The target was a protein of the Hsp20/alpha crystallin family from Betaproteobacteria, a relative of the small heat shock chaperones.

Target sequence: MARLMDDQPMMRIDLKEDDKQFVVTAELPGVNKEDIKVSIEGNQVSLSAEVKREKEEKDGERVLRSERYHGRVARTLLLDDSVDQAKSKARYENGVLELTLPKAQQGVSKLLEIA

Starting nanobody: QVQLVESGGGLVQAGGSLRLSCAASRRISSDYAMAWFRQAPGKEREFVAKIGLDINLLTYGDSVKGRFTISRDKGKNTVYLQMDSLKPEDTAVYYCAAIRTERGTNDPEYYAYWGQGTQVTVSS

Modelled complex:
Amino acid sequence: MARLMDDQPMMRIDLKEDDKQFVVTAELPGVNKEDIKVSIEGNQVSLSAEVKREKEEKDGERVLRSERYHGRVARTLLLDDSVDQAKSKARYENGVLELTLPKAQQGVSKLLEIA
Amino acid sequence: QVQLVESGGGLVQAGGSLRLSCAASRRISSDYAMAWFRQAPGKEREFVAKIGLDINLLTYGDSVKGRFTISRDKGKNTVYLQMDSLKPEDTAVYYCAAIRTERGTNDPEYYAYWGQGTQVTVSS
């Protein structure tokens, strides 16, 4: 049997938006936090992670089936607004990465007073 | 209680590269982020780059995007700033700093821990 399934997974995400922020939720099961990278540049958000292999098999073990993906997964998002990178936050729990990405504030309009 | 020590500064010609290191005196909790700031003579301290110690959340100041890369050791005690394509305007004292990630700011006023700085000079 050559292959059981298409095993080139795309990082699955949800993207939500309100007046003030974006929230990105990404499924990244079985990843160490230190192997996750998130980079924010203007309106671009890049996510990547390395899914590492488990330790070598124990004595007497044989691999009978291996369907889990190992290697790099990545996703790049282009948002409609720029992100306030200073206030952006990330957390990873239970195989899910959550990014809270506040929108960058626009410049303040001046009102010039003529005396 | 945590001491931050920068190293790797020096003199370099424009277009060159330097790698700065920031060593912490002990392991810093994953609730923190570590950042690089710089201060040129007569200017305010400017945010350069930040990396979260839980998730590698990387952010960069506008003036260094594409040229500087922040990273850290697997042991989480040392943070690096790789500076490529250096320009004379990158000349400054570079400071390592740490902040709890929940603070959500790149304003130096809110950073709790600071190193003494290392001089970077970029000649034309």
């Amino acid at each position: 049997m050559a292959r059981l399934m298409d095993d080139q997974p795309m990082m699955r995400i949800d993207l939500k938006e309100d007046d003030k922020q974006f929230v990105v939720t990404a499924e990244l099961p079985g990843v160490n936090k230190e192997d996750i990278k998130v980079s924010i540049e203007g309106n671009q958000v890049s996510l990547s992670a390395e899914v590492k292999r488990e330790k070598e098999e124990k004595d007497g073990e044989r691999v009978l089936r291996s369907e889990r993906y190992h290697g790099r997964v990545a996703r790049t998002l282009l948002l409609d607004d720029s992100v306030d990178q200073a206030k952006s936050k990330a957390r990873y729990e239970n195989g899910v990465l959550e990014l809270t990405l506040p929108k960058a504030q626009q410049g303040v309009s001046k009102l010039l007073e003529i005396a | 209680q945590v001491q931050l020590v920068e190293s790797g500064g020096g003199l370099v010609q424009a277009g060159g590269s330097l790698r700065l290191s920031c060593a912490a005196s002990r392991r810093i909790s994953s609730d923190y982020a570590m950042a690089w700031f710089r201060q040129a003579p007569g200017k305010e301290r400017e945010f350069v780059a930040k990396i979260g110690l839980d998730i590698n959340l990387l952010t960069y100041g506008d003036s260094v995007k594409g040229r500087f890369t922040i990273s850290r050791d697997k042991g989480k005690n040392t943070v690096y700033l790789q500076m490529d394509s250096l320009k004379p305007e990158d000349t400054a004292v570079y400071y390592c700093a740490a902040i709890r990630t929940e603070r959500g700011t790149n304003d130096p006023e809110y950073y709790a821990y600071w190193g003494q700085g290392t001089q970077v000079t970029v000649s034309s």

The site comprised target strands Ile36–Glu41 and Lys89–Tyr92, nearby Leu97, the loop at Lys33–Asp35 and a short helix at Gln85–Lys87. Below, mutated residues belong to the binder, numbered sequentially, and the residues they touched belong to the target. All structures and binding effects were computed and would need confirming by experiment.

## Step 1: N56G/L58M/E102D

In CDR2, Asn56 hydrogen-bonded to the backbone of Glu34, Ile36 and Val38 and lay against Lys37, while Leu58 made backbone bonds with Val38 and Ile40. Glu102 in CDR3 grazed Lys89. With N56G/L58M/E102D, predicted binding worsened greatly. No reliable pose emerged, possibly because flexible glycine loosened the strand pairing.

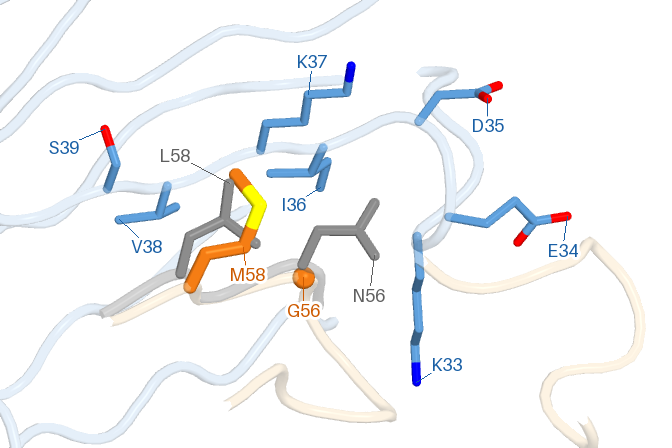
N56G and L58M near target Lys33–Ser39, with old side chains gray, new ones orange and target residues blue. These views use one predicted model apiece and draw its polar contacts as dashes; only those that persist from model to model count as bonds in the text.

## Step 2: K50P/N56V

Lys50 brushed Ala86, and Asn56 bonded to the target's backbone. In the K50P/N56V variant, modelled recognition was far poorer than in the running best, with no dependable placement. Proline may have distorted the strand entering CDR2, and valine lacked asparagine's hydrogen-bonding amide.

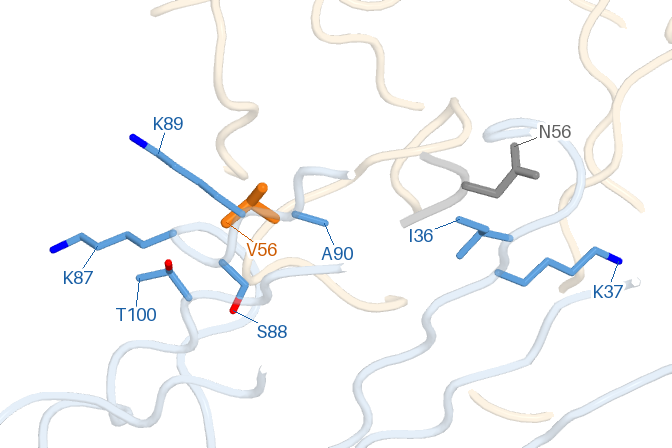
N56V laid onto the earlier pose, near target Ile36, Lys37 and Lys87–Ala90.

## Step 3: D54G/L57F/T59A

Asp54 formed a salt bridge with Lys33, Leu57 nestled among Val38, Ile40, Ser88 and Lys89, and Thr59 met Gln85. Carrying D54G/L57F/T59A, the nanobody was predicted to bind far more weakly. Its position became uncertain, perhaps through the missing charge or crowding by phenylalanine.

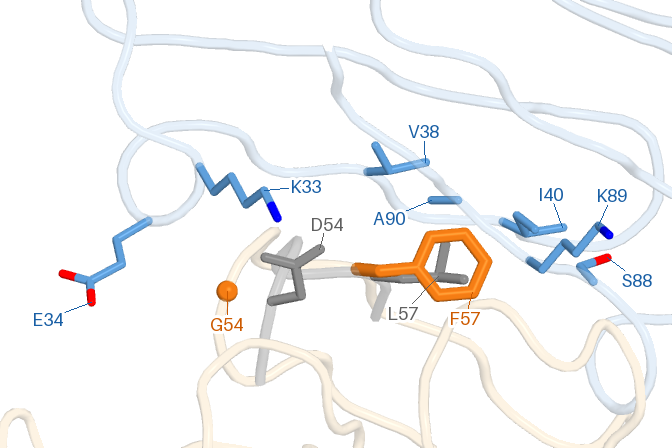
L57F and D54G near target Lys33, Val38, Ile40 and Ser88–Ala90.

## Step 4: N56R/L58F/N106D

Asn56 and Leu58 paired with the target strand, and Asn106 rested on Ala86. For N56R/L58F/N106D, computed binding fell sharply, leaving no trustworthy pose. Arginine would have put a positive charge beside Lys37, one plausible cause among three mutations.

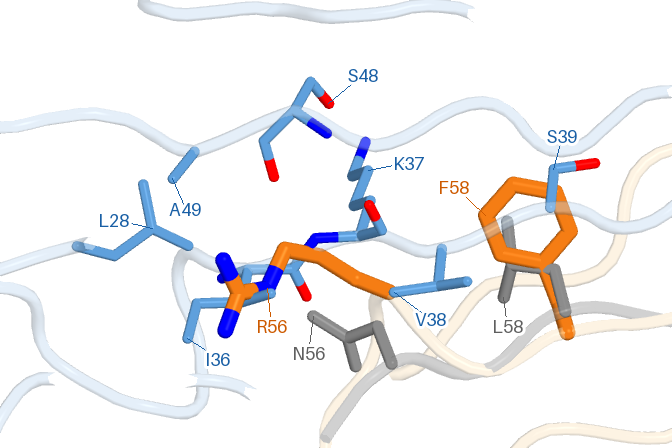
N56R and L58F laid onto the earlier pose, near target Ile36–Ser39.

## Step 5: A33S/L58I/A112D

Leu58 bonded through its backbone to Val38 and Ile40, whereas Ala33 and Ala112 made no lasting contact. In the A33S/L58I/A112D variant, predicted recognition improved, and it became the running best.

Ile58 kept the backbone bonds and added packing against Lys37, while Ser33 and Asp112 stayed off the target. Beta-branched residues favor extended strands, so isoleucine may have steadied the pairing, although its effect was not isolated.

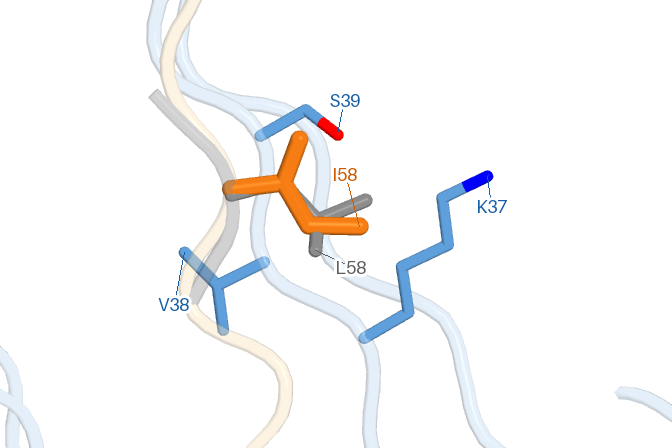
L58I beside target Lys37, Val38 and Ser39.

## Step 6: I55V/L57M/G104D

Ile55 sat against Ile36, Ala90, Arg91 and Tyr92, Leu57 against Val38, Ile40 and Lys89, and Gly104 skimmed Ala86 and Lys87. Carrying I55V/L57M/G104D, the nanobody was expected to be a much weaker binder and found no convincing pose. Smaller valine and more flexible methionine may have fitted the hydrophobic surface between the strands less well.

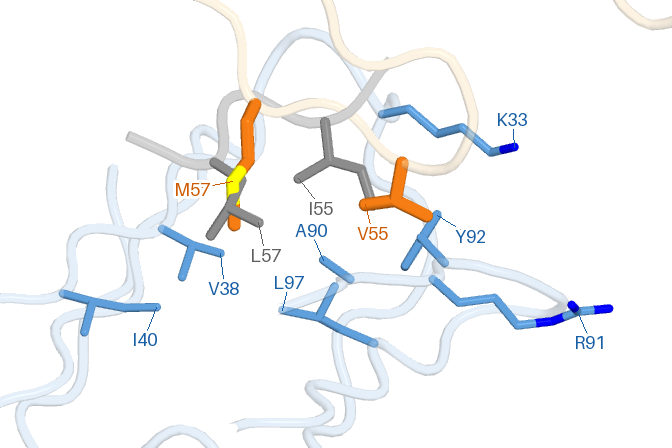
I55V and L57M near target Val38, Ile40, Ala90–Tyr92 and Leu97.

## Step 7: K50W/D54Q

Lys50 lay at the edge of Ala86, and Asp54 paired with Lys33. With K50W/D54Q, predicted binding dropped steeply, and no placement was reliable. Neutral glutamine could not form the salt bridge, though bulky tryptophan might also have disturbed the binder.

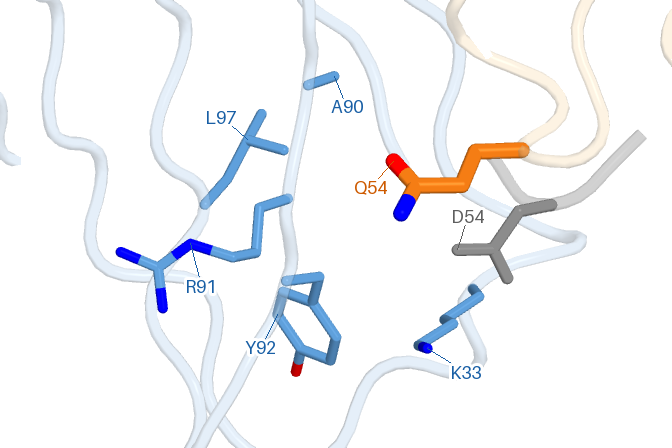
D54Q laid onto the earlier pose, near target Lys33 and Ala90–Tyr92.

## Step 8: K50V/G104T

Both Lys50 and Gly104 touched Ala86 lightly, and Gly104 also reached Lys87. In the K50V/G104T variant, computed recognition was far poorer, without a credible pose. Such faint contacts did not explain the loss; these residues may have mattered for loop shape.

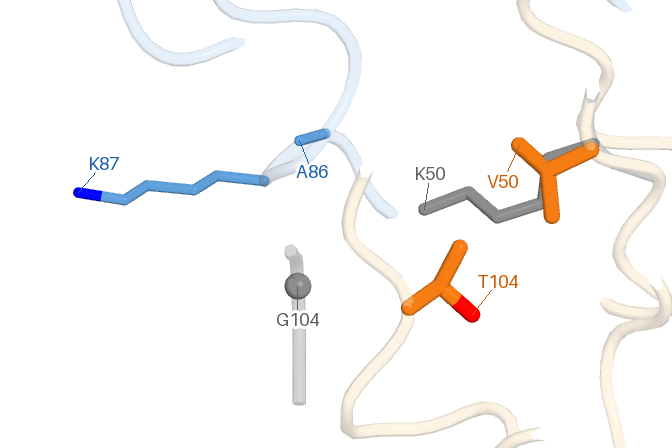
G104T and K50V laid onto the earlier pose, near target Ala86 and Lys87.

## Step 9: I55K/N56I

Ile55 lay between Ile36 and Ala90–Tyr92, and Asn56 bonded along the strand. Carrying I55K/N56I, the nanobody was predicted to bind far more weakly and could not be placed with confidence. Lysine would have brought charge into a largely nonpolar spot, while isoleucine removed a polar group next door.

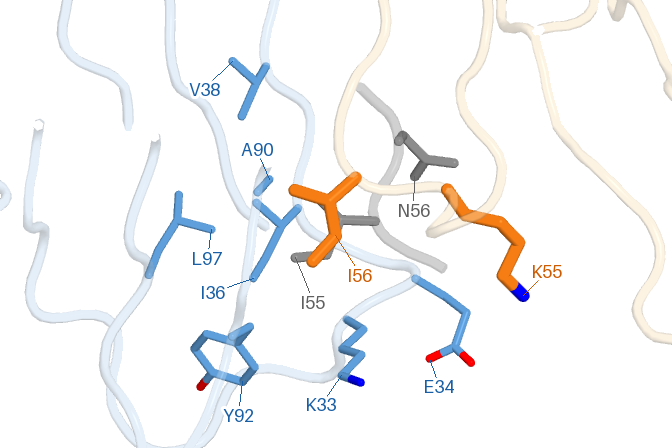
N56I and I55K near target Lys33, Ile36, Val38, Tyr92 and Leu97.

## Step 10: N56G/L57D/G104A

Asn56 bonded to the strand, Leu57 covered Val38 and Ile40, and Gly104 grazed the helix. For N56G/L57D/G104A, modelled binding worsened greatly, with no settled pose. Burying aspartate against hydrophobic side chains would be costly, though the other mutations could have contributed.

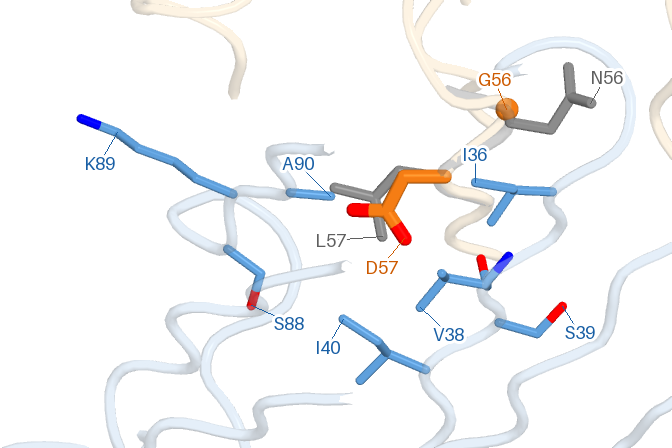
N56G and L57D laid onto the earlier pose, near target Val38, Ile40 and Ser88–Ala90.

## Step 11: L57I/T59S/G104A

Leu57 contacted Val38, Ile40 and Lys89, Thr59 met Gln85, and Gly104 skimmed Ala86 and Lys87. In the L57I/T59S/G104A variant, predicted recognition was far poorer, and the pose uncertain. All three mutations were conservative, suggesting that leucine's exact shape or glycine's backbone freedom mattered.

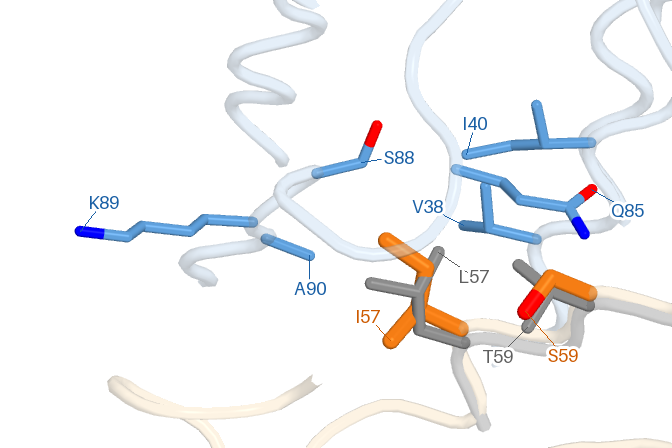
L57I and T59S near target Val38, Ile40, Gln85 and Ser88–Ala90.

## Step 12: T59V/T105W

Thr59 leaned on Gln85, and Thr105 only brushed Ala86. Carrying T59V/T105W, the nanobody was expected to bind much more weakly, and no dependable complex resulted. Tryptophan may have been too large beside the helix, or valine poorly suited to polar Gln85.

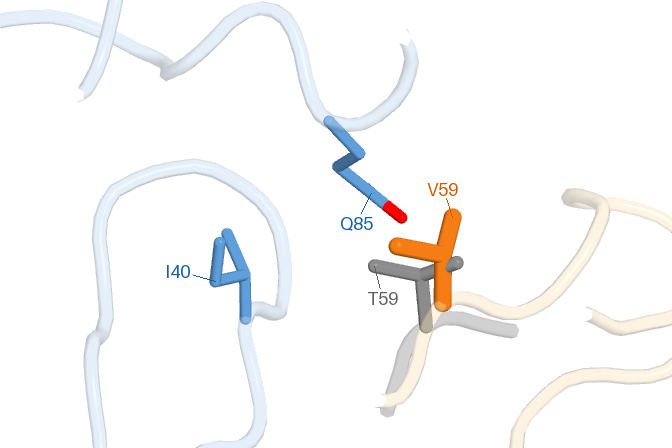
T59V near target Ile40 and Gln85.

## Step 13: D54E/R103K/E109G

Asp54 held the salt bridge to Lys33, while Arg103 and Glu109 had no persistent contact. With D54E/R103K/E109G, predicted binding improved, and all three were carried forward.

Glu54 kept the packing and salt bridge with Lys33; Lys103 and Gly109 remained out of contact. The longer acid may have reached the lysine more comfortably, but the unchanged contacts left the gain unexplained.

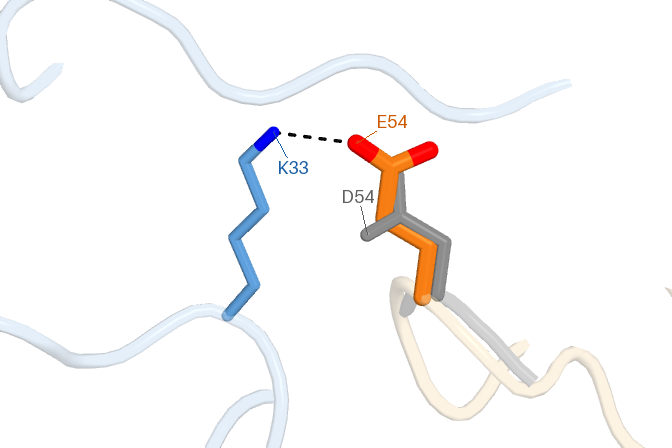
D54E beside target Lys33.

## Step 14: N56E/T59G

Asn56 bonded to the backbone of Glu34, Ile36 and Val38, and Thr59 lay against Gln85. In the N56E/T59G variant, computed recognition improved, making it the running best.

Glu56 gave up asparagine's side-chain bonds but kept the backbone pairing with Ile36 and Val38 and the packing on Lys37. Gly59 only grazed Ile40 and Gln85. Elsewhere in the binder, Leu57 regained Ser88, Ile58 reached Ser39, and Lys74 bonded to the backbone of Glu34.

The amide at position 56 was thus dispensable here. An acid may have suited positive Lys37, and glycine may have let the strand settle closer, but neither mutation was tried alone.

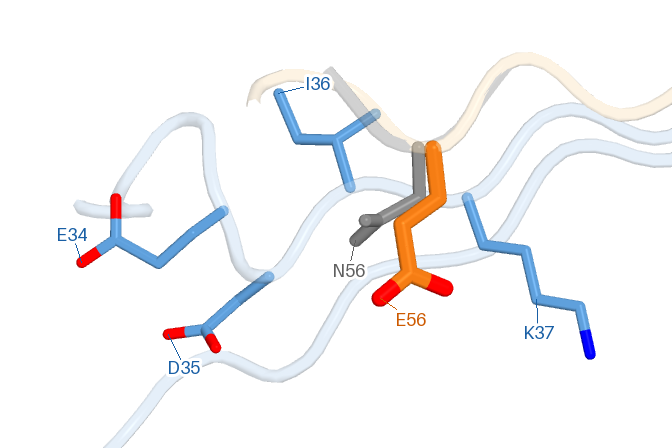
N56E beside target Glu34–Lys37.

## Step 15: E56I/T105S/N106R

Glu56 paired with the strand beside Lys37, Thr105 brushed Ala86, and Asn106 rested on it. Carrying E56I/T105S/N106R, the nanobody was predicted to be a far weaker binder, lacking a reliable pose. Losing an acid and adding arginine may both have been unfavorable on this lysine-rich surface.

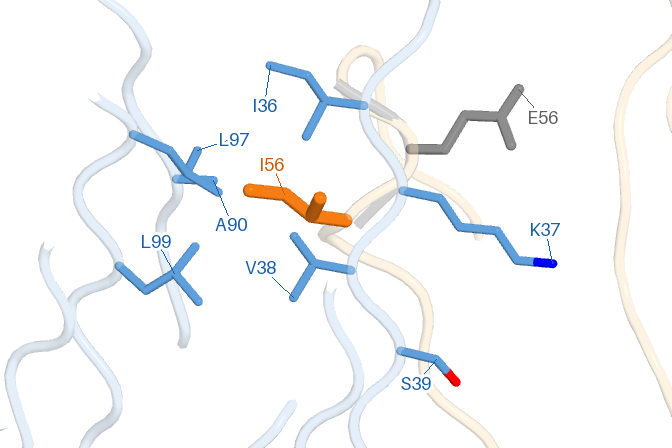
E56I laid onto the earlier pose, near target Ile36–Ser39, Ala90 and Leu97.

## Step 16: E56R/L57M/I58L

Glu56 and Ile58 paired with the strand and flanked Lys37, while Leu57 met Val38, Ile40, Ser88 and Lys89. For E56R/L57M/I58L, modelled binding fell sharply, and the placement was uncertain. Repulsion between arginine and Lys37 was plausible, as was poorer packing at positions 57 and 58.

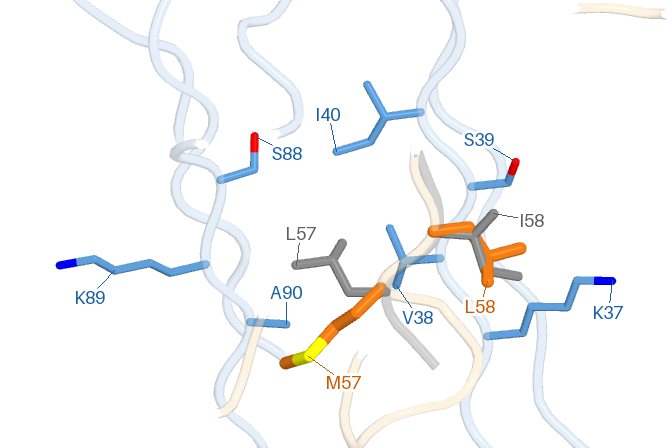
L57M and I58L laid onto the earlier pose, near target Lys37–Ile40 and Ser88–Ala90.

## Step 17: G52A/E56N/T105S

Gly52 had no lasting contact, Glu56 lay along Ile36–Val38, and Thr105 grazed Ala86. In the G52A/E56N/T105S variant, predicted recognition was far poorer than in the running best.

Asn56 recovered its bonds to the backbone of Glu34 and Ile36, but binder Lys74 lost its bond to Glu34. Ala52 stayed off the target, and Ser105 still grazed Ala86. The restored bonds did not account for the outcome; the lost charge, or alanine straining CDR2, might have.

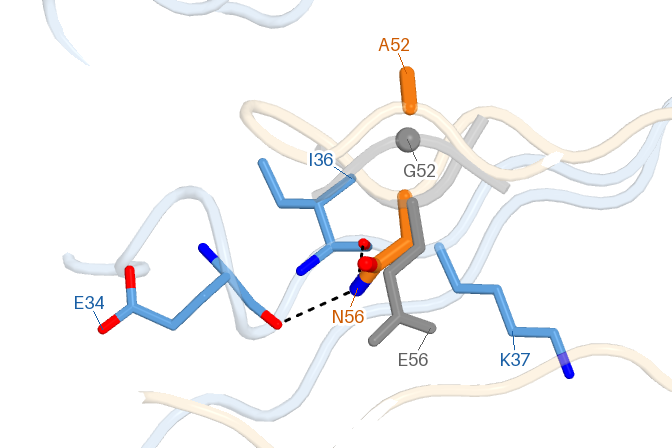
E56N and G52A near target Glu34, Ile36 and Lys37.

## The overall best and what the target wanted

The best design came from step 14 and carried A33S/D54E/N56E/L58I/T59G/R103K/E109G/A112D. It had a confidently modelled interface and was predicted to bind far better than the start.

Final sequence: QVQLVESGGGLVQAGGSLRLSCAASRRISSDYSMAWFRQAPGKEREFVAKIGLEIELIGYGDSVKGRFTISRDKGKNTVYLQMDSLKPEDTAVYYCAAIRTEKGTNDPGYYDYWGQGTQVTVSS

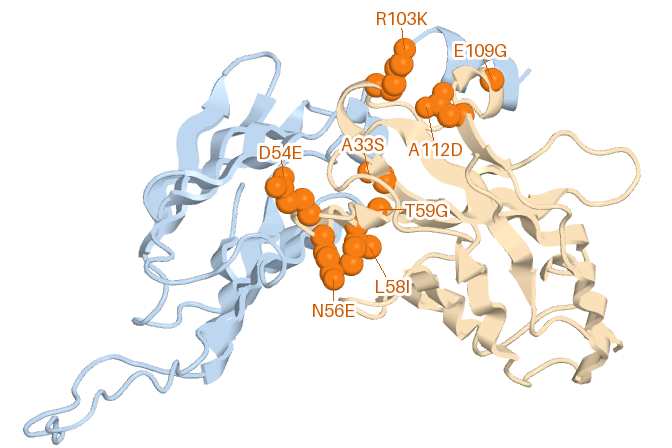
The final complex, with the target pale blue, the binder pale orange and side chains differing from the start as orange spheres.

The predictions favored a CDR2 that paired, through the backbone of positions 56 and 58, with target Ile36, Val38 and Ile40. Along it, they favored an acid at 54 for Lys33, isoleucine at 55 and leucine at 57 for the hydrophobic surface between the strands, glutamate at 56 beside Lys37, isoleucine at 58 and glycine at 59. Around this core, binder Phe47 met Gln85, Tyr60 met Glu41 and Asn106 met Ala86, while Lys74 bonded to Glu34 and formed a salt bridge with Asp35.

The predictions disfavored variants that neutralized position 54, replaced Ile55 or Leu57 even conservatively, or put glycine, a hydrophobic residue or arginine at 56. Variants altering binder Lys50, Gly52 or Gly104–Asn106 also fared badly. Because mutations always came in groups, these preferences were inferences from combinations.